The site addressed here, on a glutaminyl-tRNA synthetase from Bacteroidota, poses a problem of mixed chemistry. Acidic and basic side chains, exposed backbone and small hydrophobic patches share a surface made mostly of loops, so an antibody Fv has to match charge and shape together. All structures and outcomes below are computed, and none has been checked by experiment.

Target sequence: MKQLLLTLLSVASFSLNAQESPKPLKLDQNKKVIEVLASCGSCNFKMKVPGCPLAIKMDDKFYLVEGTKIDDHGDAHADDGFCNAIKKAKVQGSIEGERFKVTYFEIIKEGPKK

Starting Fv: VH: EVQLVQSGAEVKKPGASVKVSCKASGYTFTNHAMYWVRQAPGQGLEWIGEIITALLLTNFNEKFKSRATLTVDTSTSTAYLELSSLRSEDTAVYYCARNLFFTYWGQGTLVTVSS VL: DIQMTQSPSSLSASVGDRVTITCKASQNIDNMLAWFQQKPGKAPKGLIYSASKLQSGVPSRFSGSGSGTDFTLTISSLQPEDFATYYCQQVDVLPFTFGQGTKVEIK

This is the structural model for those sequences.
């Protein structure tokens, strides 16, 4: 597996820590960033998969996400968790069959609600 | 604060249609599905269907599939349930709700079907 | 369709009593179960999600337990404001289905 680790933003500092909290994979500035919809594959994308796996919609196709898990992004069943919400995300990675293997995954924050 | 505000009560004759609205506020409307439930007088709750707002994908309880239509207007953050070919047994309070576990509910819309 | 069966259909209890309501699913639904409270003339209010997790703002005297097919809602010390009808709901398999309800009356 090749992983190129570059900063998209000139200000980002990197820490090489392996932890159980969501691990933002490092942005590779030499690769295209793709904007996708992300959500629970079964709950919101209605994929025929067991449990509540993290998935993305890209170019009218659905892919299960590899490289990060739904529980890395908080309680999926909480108010704005991925079982209740579809969110925009920035990703880098590759399509492998019906899976998308991420090397970067960042939820796009919407502005404050008005 | 998440709020779901529904349209007012309706009285309909058998064979007519009704369209109930549910205006959402306090969240990004397209980020969350909307669910519809009804409750006949003195009875329990019955799931009608759902609309996945970002995808315009609908699923229905088979009991309602031929007569129910779910739509949204994202410019007004409003969801709609339309039920056609009304019968007296469709007399109920109709609710919109948000979240898989139905965390937020509208106040309900009474639809009365009588000749 | 998954049938949800609540027991009892009604009960009477005094303030301070422990109240237990059960809900049985006709097949395994893991933890995909919610509990609701409904007072007369009002919309249902969510109490418990994921079988055992307390919704925000719900008093700690409410608790949920169980998984698979057998679930329990417990009110540890019944209060006058807990007079209501309680419903369980499965959210595992479409169509989502509700129990028939349990009416709790306070003496």
């Amino acid at each position: 597996m090749k992983q190129l680790l570059l900063t998209l933003l000139s200000v980002a500092s990197f820490s090489l820590n392996a932890q159980e909290s969501p691990k933002p994979l490092k942005l590779d500035q030499n690769k295209k960033v793709i904007e996708v919809l992300a959500s629970c594959g079964s709950c919101n994308f209605k994929m025929k998969v067991p449990g509540c796996p993290l998935a993305i919609k890209m170019d009218d196709k659905f892919y299960l996400v590899e490289g990060t898990k739904i529980d890395d992004h908080g309680d999926a069943h909480a108010d704005d968790g991925f079982c209740n919400a579809i969110k925009k995300a920035k990703v880098q990675g590759s399509i492998e069959g019906e899976r998308f293997k991420v090397t970067y995954f960042e939820i796009i924050k919407e502005g404050p609600k008005k | 604060e998440v709020q779901l505000v529904q349209s007012g009560a309706e009285v309909k004759k058998p064979g007519a249609s009704v369209k109930v609205s549910c205006k959402a506020s306090g969240y990004t409307f397209t980020n969350h599905a909307m669910y519809w439930v009804r409750q006949a007088p003195g009875q329990g709750l019955e799931w009608i269907g759902e609309i996945i707002t970002a995808l315009l994908l609908t699923n229905f309880n088979e009991k309602f599939k031929s007569r129910a239509t779910l739509t949204v207007d994202t410019s007004t953050s409003t969801a709609y349930l339309e039920l056609s070919s009304l019968r007296s047994e469709d007399t109920a309070v109709y609710y919109c709700a948000r979240n898989l576990f139905f965390t937020y509910w509208g106040q309900g819309t009474l639809v009365t079907v009588s000749s | 369709d998954i049938q949800m069966t609540q027991s009892p259909s009604s009960l009477s209890a005094s303030v301070g009593d422990r109240v237990t309501i059960t809900c049985k699913a006709s097949q395994n639904i893991d933890n995909m179960l919610a509990w609701f409270q409904q007072k007369p003339g009002k919309a249902p209010k969510g109490l418990i999600y994921s079988a055992s997790k307390l919704q925000s703002g719900v008093p700690s005297r409410f608790s949920g337990s169980g998984s698979g097919t057998d679930f329990t809602l417990t009110i540890s010390s019944l209060q006058p404001e807990d007079f209501a009808t309680y419903y369980c709901q499965q959210v595992d398999v479409l169509p989502f289905t509700f129990g028939q309800g349990t009416k709790v009356e306070i003496k």

Numbering is sequential along each chain and follows no antibody scheme. Binder residues are marked HC (heavy chain) or LC (light chain), and unmarked residues belong to the target.

In the starting model, HC CDR2 covers Phe45, Lys46 and Lys57, HC CDR1 meets Asn84 to Ile86, and HC CDR3 engages His77, Asp79 and Asn84. The LC contacts Asp75 and His77. This design is the first lead, and each variant is built on the current lead and compared with it.

## Variant 1

With HC Glu50 changed to Asp, the binder is predicted to underperform the starting design. The glutamate, in CDR2, forms a salt bridge with Lys46, whereas the variant cannot be placed reliably on the target. Aspartate keeps the charge but is one methylene shorter, so reach may be what it lacks.

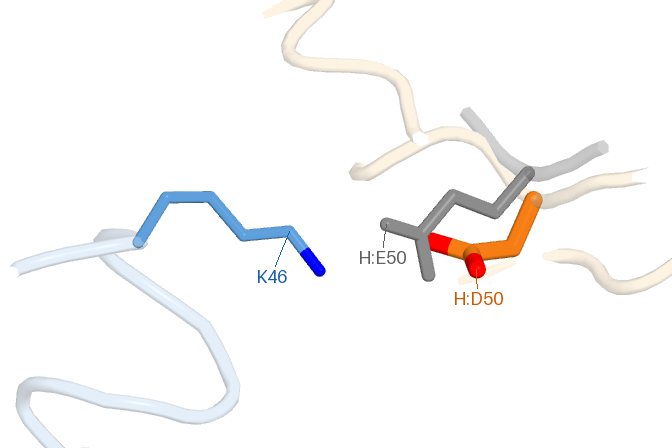
HC Glu50 to Asp is shown beside target Lys46, with the old side chain gray, the new one orange and the target blue. Dashes in these pictures mark polar contacts in a single prediction; some don't hold up in repeat predictions, and the text doesn't count them.

## Variant 2

The HC Tyr27 to Asp variant is expected to associate about as readily as the current lead, which stays in place. The CDR1 tyrosine only grazes Lys113, and the aspartate finds no lasting partner, suggesting a peripheral position. Elsewhere, HC Leu100 gains packing against Cys83, and HC Arg98 loses its salt bridge with Asp79.

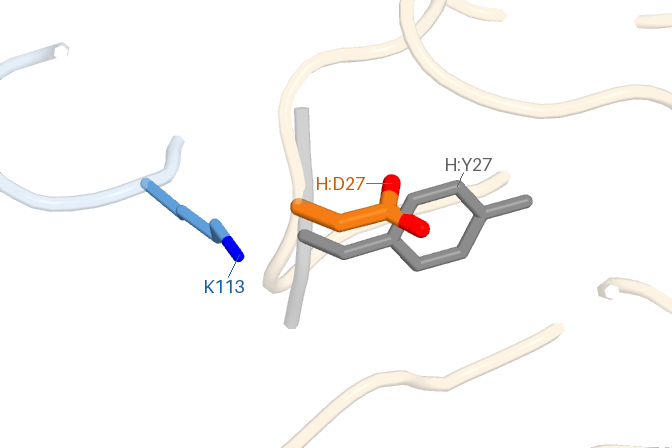
HC Tyr27 to Asp is shown with target Lys113.

## Variant 3

Combining HC Asn31 to Tyr, HC Ala54 to Val and HC Tyr104 to Phe gives a far weaker predicted hit, with no dependable model of the complex. In the lead, HC Asn31 and HC Ala54 touch Ile86, and HC Tyr104 hydrogen-bonds to Asp79. Added bulk near Ile86 or the missing hydroxyl could be responsible, but the effects cannot be separated.

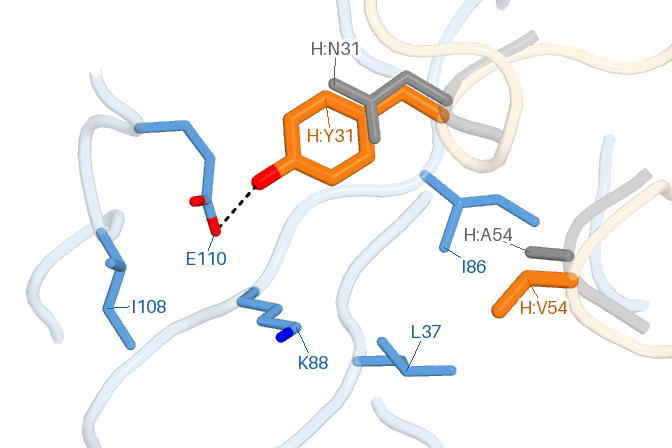
HC Asn31 to Tyr and HC Ala54 to Val are shown near target Ile86, Lys88 and Glu110.

## Variant 4

HC Asn31 to Gly appears favorable to predicted binding, and this variant becomes the current lead. Both residues make the same backbone-to-backbone hydrogen bond from CDR1 to Ile86, which needs no side chain. The contacts do not explain the gain.

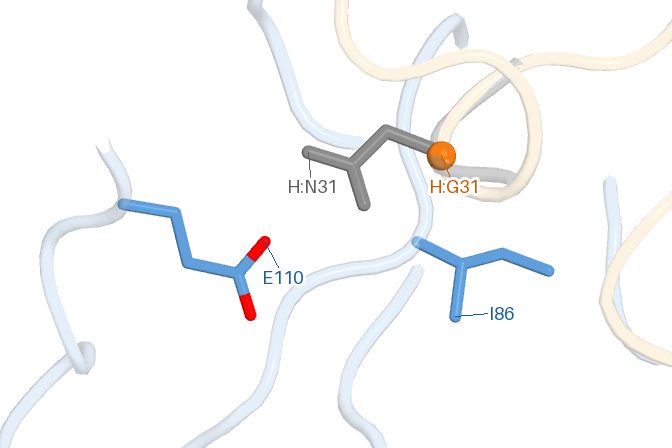
HC Asn31 to Gly is shown with target Ile86 and Glu110.

## Variant 5

When HC Phe29 to Gln, HC Asn59 to Tyr and LC Lys53 to His are included together, the binder is predicted to fall far below the current lead. No credible binding geometry emerges. Histidine, mostly neutral, would be a poor replacement in the salt bridge from LC Lys53 to Asp75. HC Phe29 has no stable target contact but commonly supports CDR1 from within, while HC Asn59 merely brushes Lys46. No single cause is established.

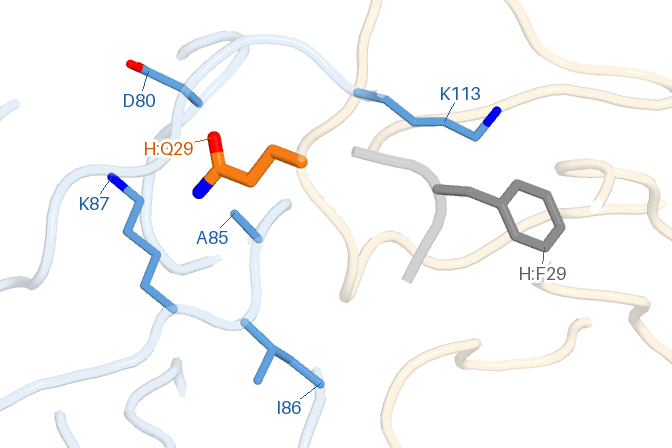
HC Phe29 to Gln is overlaid on the earlier pose, near target Asp80, Ala85, Ile86 and Lys87.

## Variant 6

The HC Asn99 to Gln variant is modelled as associating far less readily than the current lead. The CDR3 asparagine hydrogen-bonds to Asp79 and rests against Asn84, whereas the docking of the variant is uncertain. The same amide on a longer arm probably no longer fits between these partners.

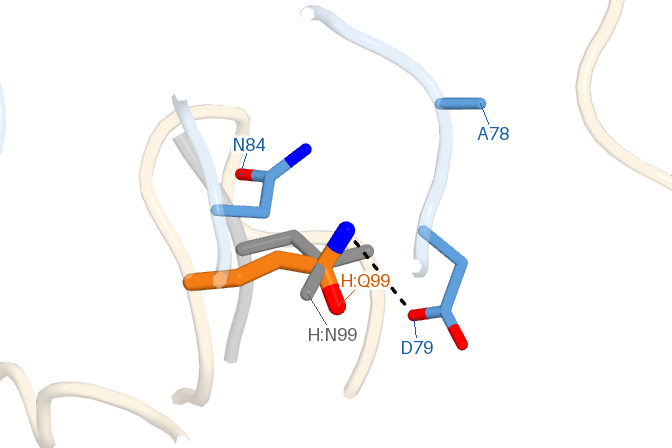
HC Asn99 to Gln is shown with target Ala78, Asp79 and Asn84.

## Variant 7

The binder with HC Ile52 to Tyr is a much weaker predicted hit than the current lead. Isoleucine lies against Lys46, whose hydrocarbon stem suits an aliphatic neighbor. Tyrosine yields no trustworthy complex, perhaps because its ring crowds this part of CDR2.

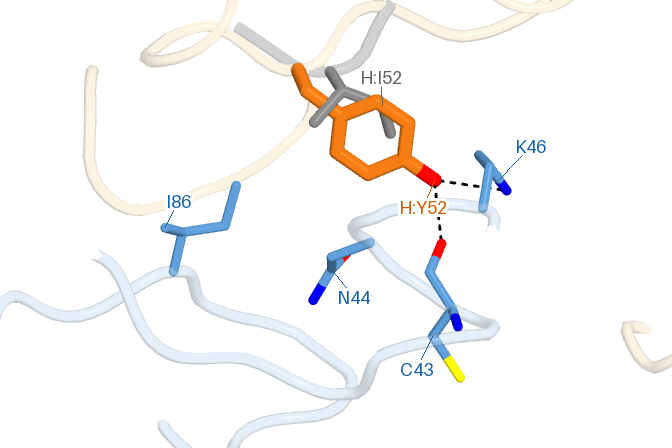
HC Ile52 to Tyr is shown with target Cys43, Asn44, Lys46 and Ile86.

## Variant 8

HC Leu100 to Arg seems highly favorable to predicted binding and is carried into the new lead. Arginine keeps the backbone hydrogen bond from CDR3 to Asn84 and adds packing against Cys43, plausibly through its greater reach. LC Tyr49 also gains contact with Ala78. The improvement comes despite the nearby like charge of Lys46 and the loss of the hydrogen bond from HC Tyr104 to Asp79.

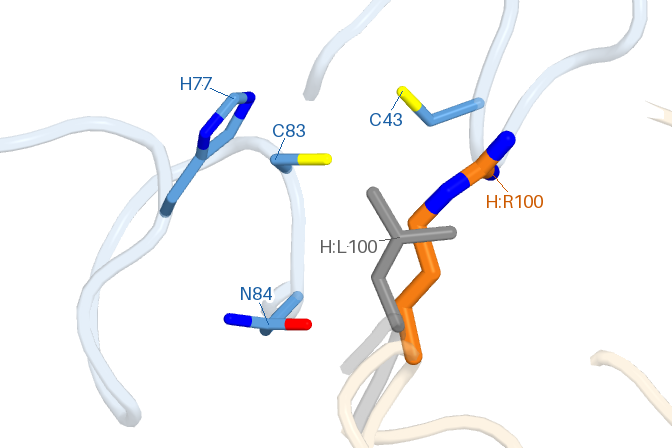
HC Leu100 to Arg is shown with target Cys43, His77, Cys83 and Asn84.

## Variant 9

With HC Gly31 to Thr, HC Thr53 to Ile and LC Val91 to Gly, the binder is predicted to outbind the current lead, and all three substitutions are retained. HC Thr31 preserves the backbone bond to Ile86, while the other two positions have no persistent target contact before or after.

HC His32 now bonds to the Asp79 backbone and packs against Asn84, and HC Tyr104 recovers its bond to Asp79, although LC Ser50 loses one to His77. The benefit may be indirect, and cannot be assigned to any one substitution.

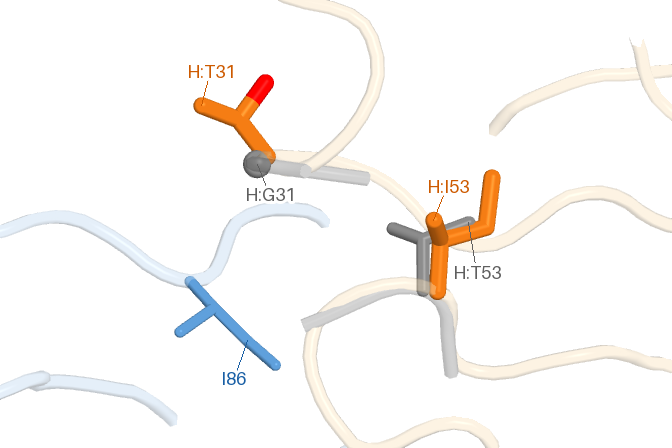
HC Gly31 to Thr and HC Thr53 to Ile are shown with target Ile86.

## Variant 10

The LC Met32 to Asn variant is computed to associate as readily as the current lead and is not adopted. The CDR1 methionine packs against His77, which the shorter asparagine hardly reaches. LC Ser50 regains its hydrogen bond to His77, possibly offsetting the loss.

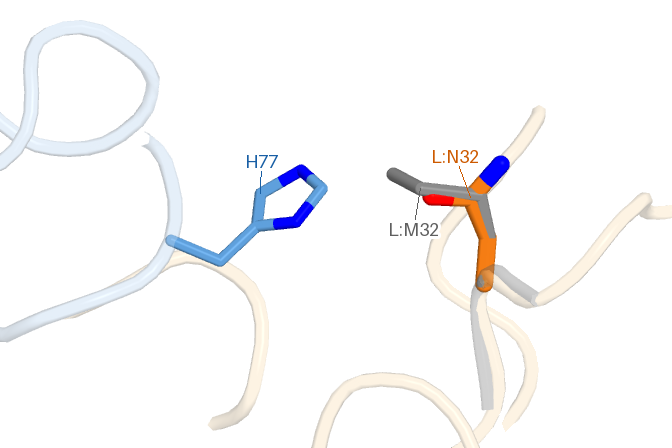
LC Met32 to Asn is shown with target His77.

## Variant 11

HC Asn59 to Tyr, on its own, gives a predicted hit comparable to the current lead, which is kept. The ring turns a glancing contact with Lys46 into packing, but HC Leu57 loses contact with that lysine and HC Arg98 loses its bridge to Asp79. This tolerance suggests that the other substitutions drove the decline in variant 5, although the background differs.

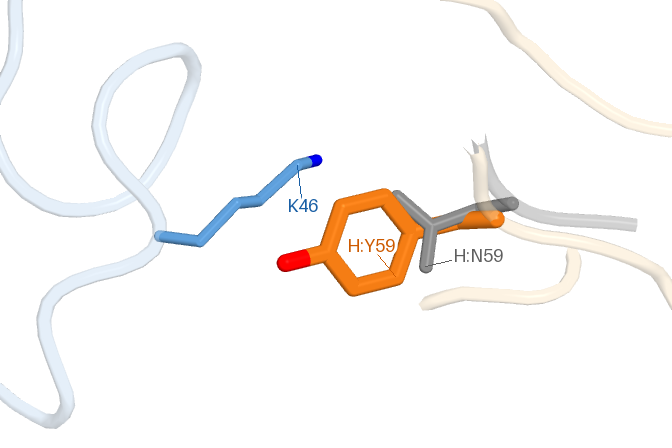
HC Asn59 to Tyr is shown with target Lys46.

## Variant 12

HC Asn99 to Tyr appears unfavorable to predicted binding. Tyrosine bonds to the backbone of His77 and Asp79 and packs against Ala78, Asp79 and Asn84. However, HC Phe101 comes away from His77, HC His32 stops packing on Asn84, and HC Arg100 trades its backbone bond to Asn84 for a side-chain one. As with glutamine, a residue larger than asparagine seems to disturb the fit.

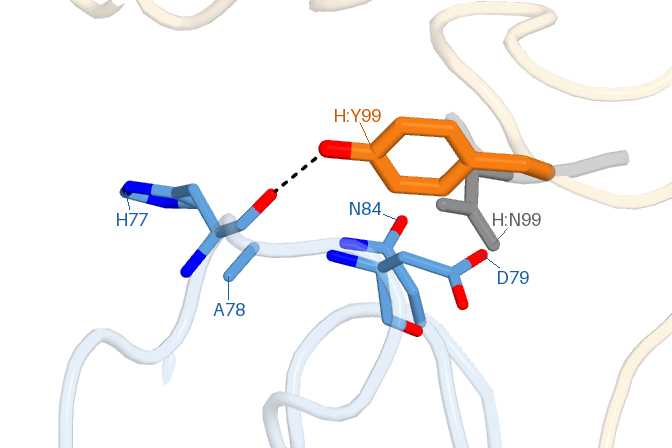
HC Asn99 to Tyr is shown with target His77, Ala78, Asp79 and Asn84.

## Variant 13

With HC Arg100 changed to Ser, the binder is expected to underperform the current lead. Serine keeps the backbone bond to Asn84 and adds a side-chain bond to it, but no longer reaches Cys43. The added polar contact apparently cannot make up for the lost length or charge.

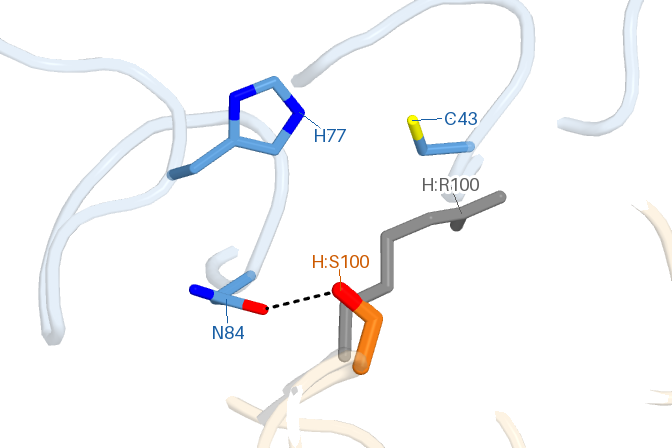
HC Arg100 to Ser is shown with target Cys43, His77 and Asn84.

## Variant 14

The variant combining HC Glu50 to Leu, HC Ile52 to Ala and HC Asn59 to Arg is predicted to associate far less readily than the current lead. The binder shifts, leaving HC Leu50 against Cys43, HC Ala52 against Asn44, and HC Arg59 against Lys46 with a bond to the Ser42 backbone. The salt bridge to Lys46 disappears, as does the packing of HC Arg100 on Cys43. Dismantling the acidic and aliphatic surroundings of Lys46 is a likely cause, though individual contributions are unresolved.

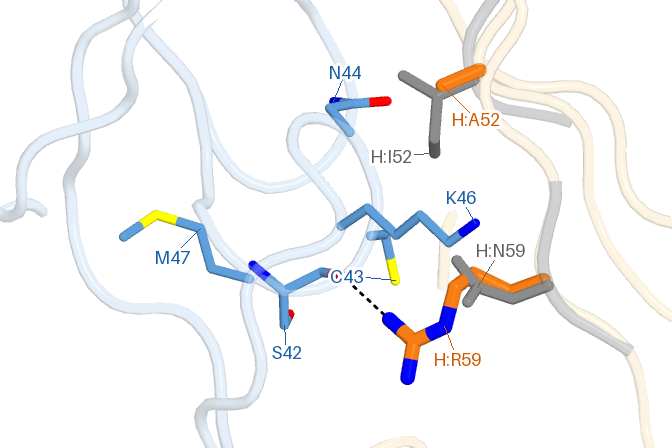
HC Asn59 to Arg and HC Ile52 to Ala are shown near target Ser42, Asn44 and Lys46, with the old binder overlaid on the new pose.

## Variant 15

The binder with HC His32 to Glu is a far weaker predicted hit than the current lead. Glutamate still packs against Asn84 and Ala85, but replaces the hydrogen bond to the Asp79 backbone with a negative charge near that aspartate. Repulsion probably contributes, and HC Ile52 and HC Leu57 also lose contact with Lys46.

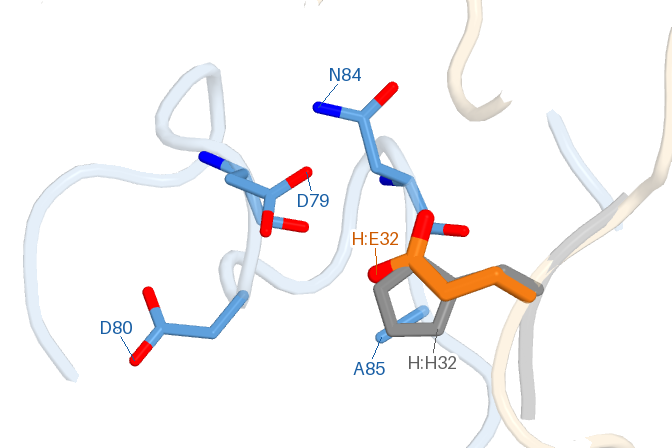
HC His32 to Glu is shown with target Asp79, Asp80, Asn84 and Ala85.

## Variant 16

HC Arg100 to Lys seems inconsequential for predicted binding, so arginine stays. Lysine reproduces both the packing against Cys43 and the backbone bond to Asn84. Taken with leucine and serine, this suggests that a long basic side chain matters more than the guanidinium group itself.

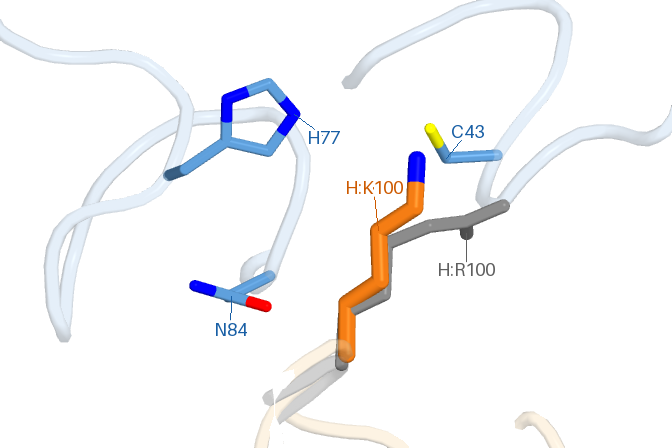
HC Arg100 to Lys is shown with target Cys43, His77 and Asn84.

## Variant 17

With HC His32 changed to Asp, the binder is predicted to trail the current lead by a wide margin. Aspartate makes only marginal contact with Asp79, Asn84 and Ala85. The HC Arg98 bridge to Asp79 is lost, along with the packing of HC Ile52 and HC Leu57 on Lys46. Both acids fare poorly here, consistent with a position that faces an acidic loop and benefits from a hydrogen-bond donor.

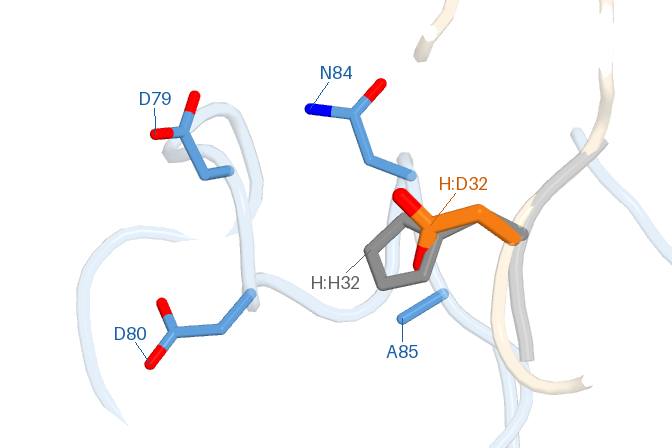
HC His32 to Asp is shown with target Asp79, Asp80, Asn84 and Ala85.

## Final design and preferences of the site

Variant 9 is the best design overall, with a confidently modelled interface and predicted binding far better than at the start. It differs from the starting Fv by HC Asn31 to Thr, HC Thr53 to Ile, HC Leu100 to Arg and LC Val91 to Gly.

Final Fv: VH: EVQLVQSGAEVKKPGASVKVSCKASGYTFTTHAMYWVRQAPGQGLEWIGEIIIALLLTNFNEKFKSRATLTVDTSTSTAYLELSSLRSEDTAVYYCARNRFFTYWGQGTLVTVSS VL: DIQMTQSPSSLSASVGDRVTITCKASQNIDNMLAWFQQKPGKAPKGLIYSASKLQSGVPSRFSGSGSGTDFTLTISSLQPEDFATYYCQQGDVLPFTFGQGTKVEIK

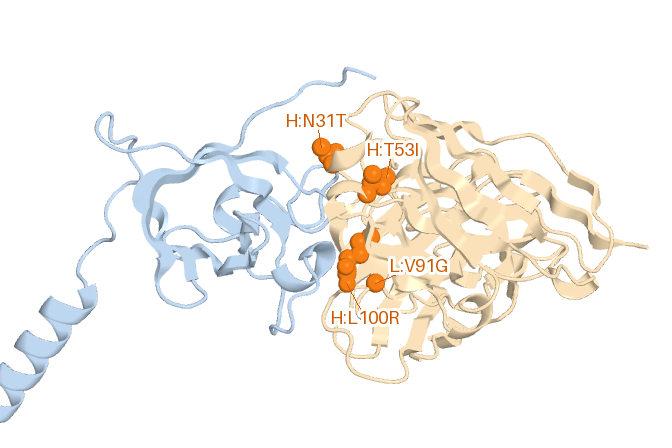
The final complex is shown with the target pale blue, the binder pale orange and the side chains that differ from the start as orange spheres.

Around Lys46, the predictions favor an acid with the reach of HC Glu50 beside an aliphatic residue the size of HC Ile52. Around Asp79 and Asn84, they favor HC His32 and the compact amide of HC Asn99. HC position 100 does best with arginine or lysine extending to Cys43, while HC position 31 bonds to Ile86 through its backbone and accommodates glycine or threonine. The final model also retains HC Leu55 against Phe45 and Lys57, HC Phe101 and LC Tyr49 against His77, and LC Lys53 paired with Asp75, though none is varied alone.

HC positions 27 and 59 and LC position 32 tolerate the single substitutions tried. The changes to avoid, according to the predictions, are an acid at HC 32, a shorter acid at HC 50, a bulky ring at HC 52, a larger residue at HC 99 and a short one at HC 100.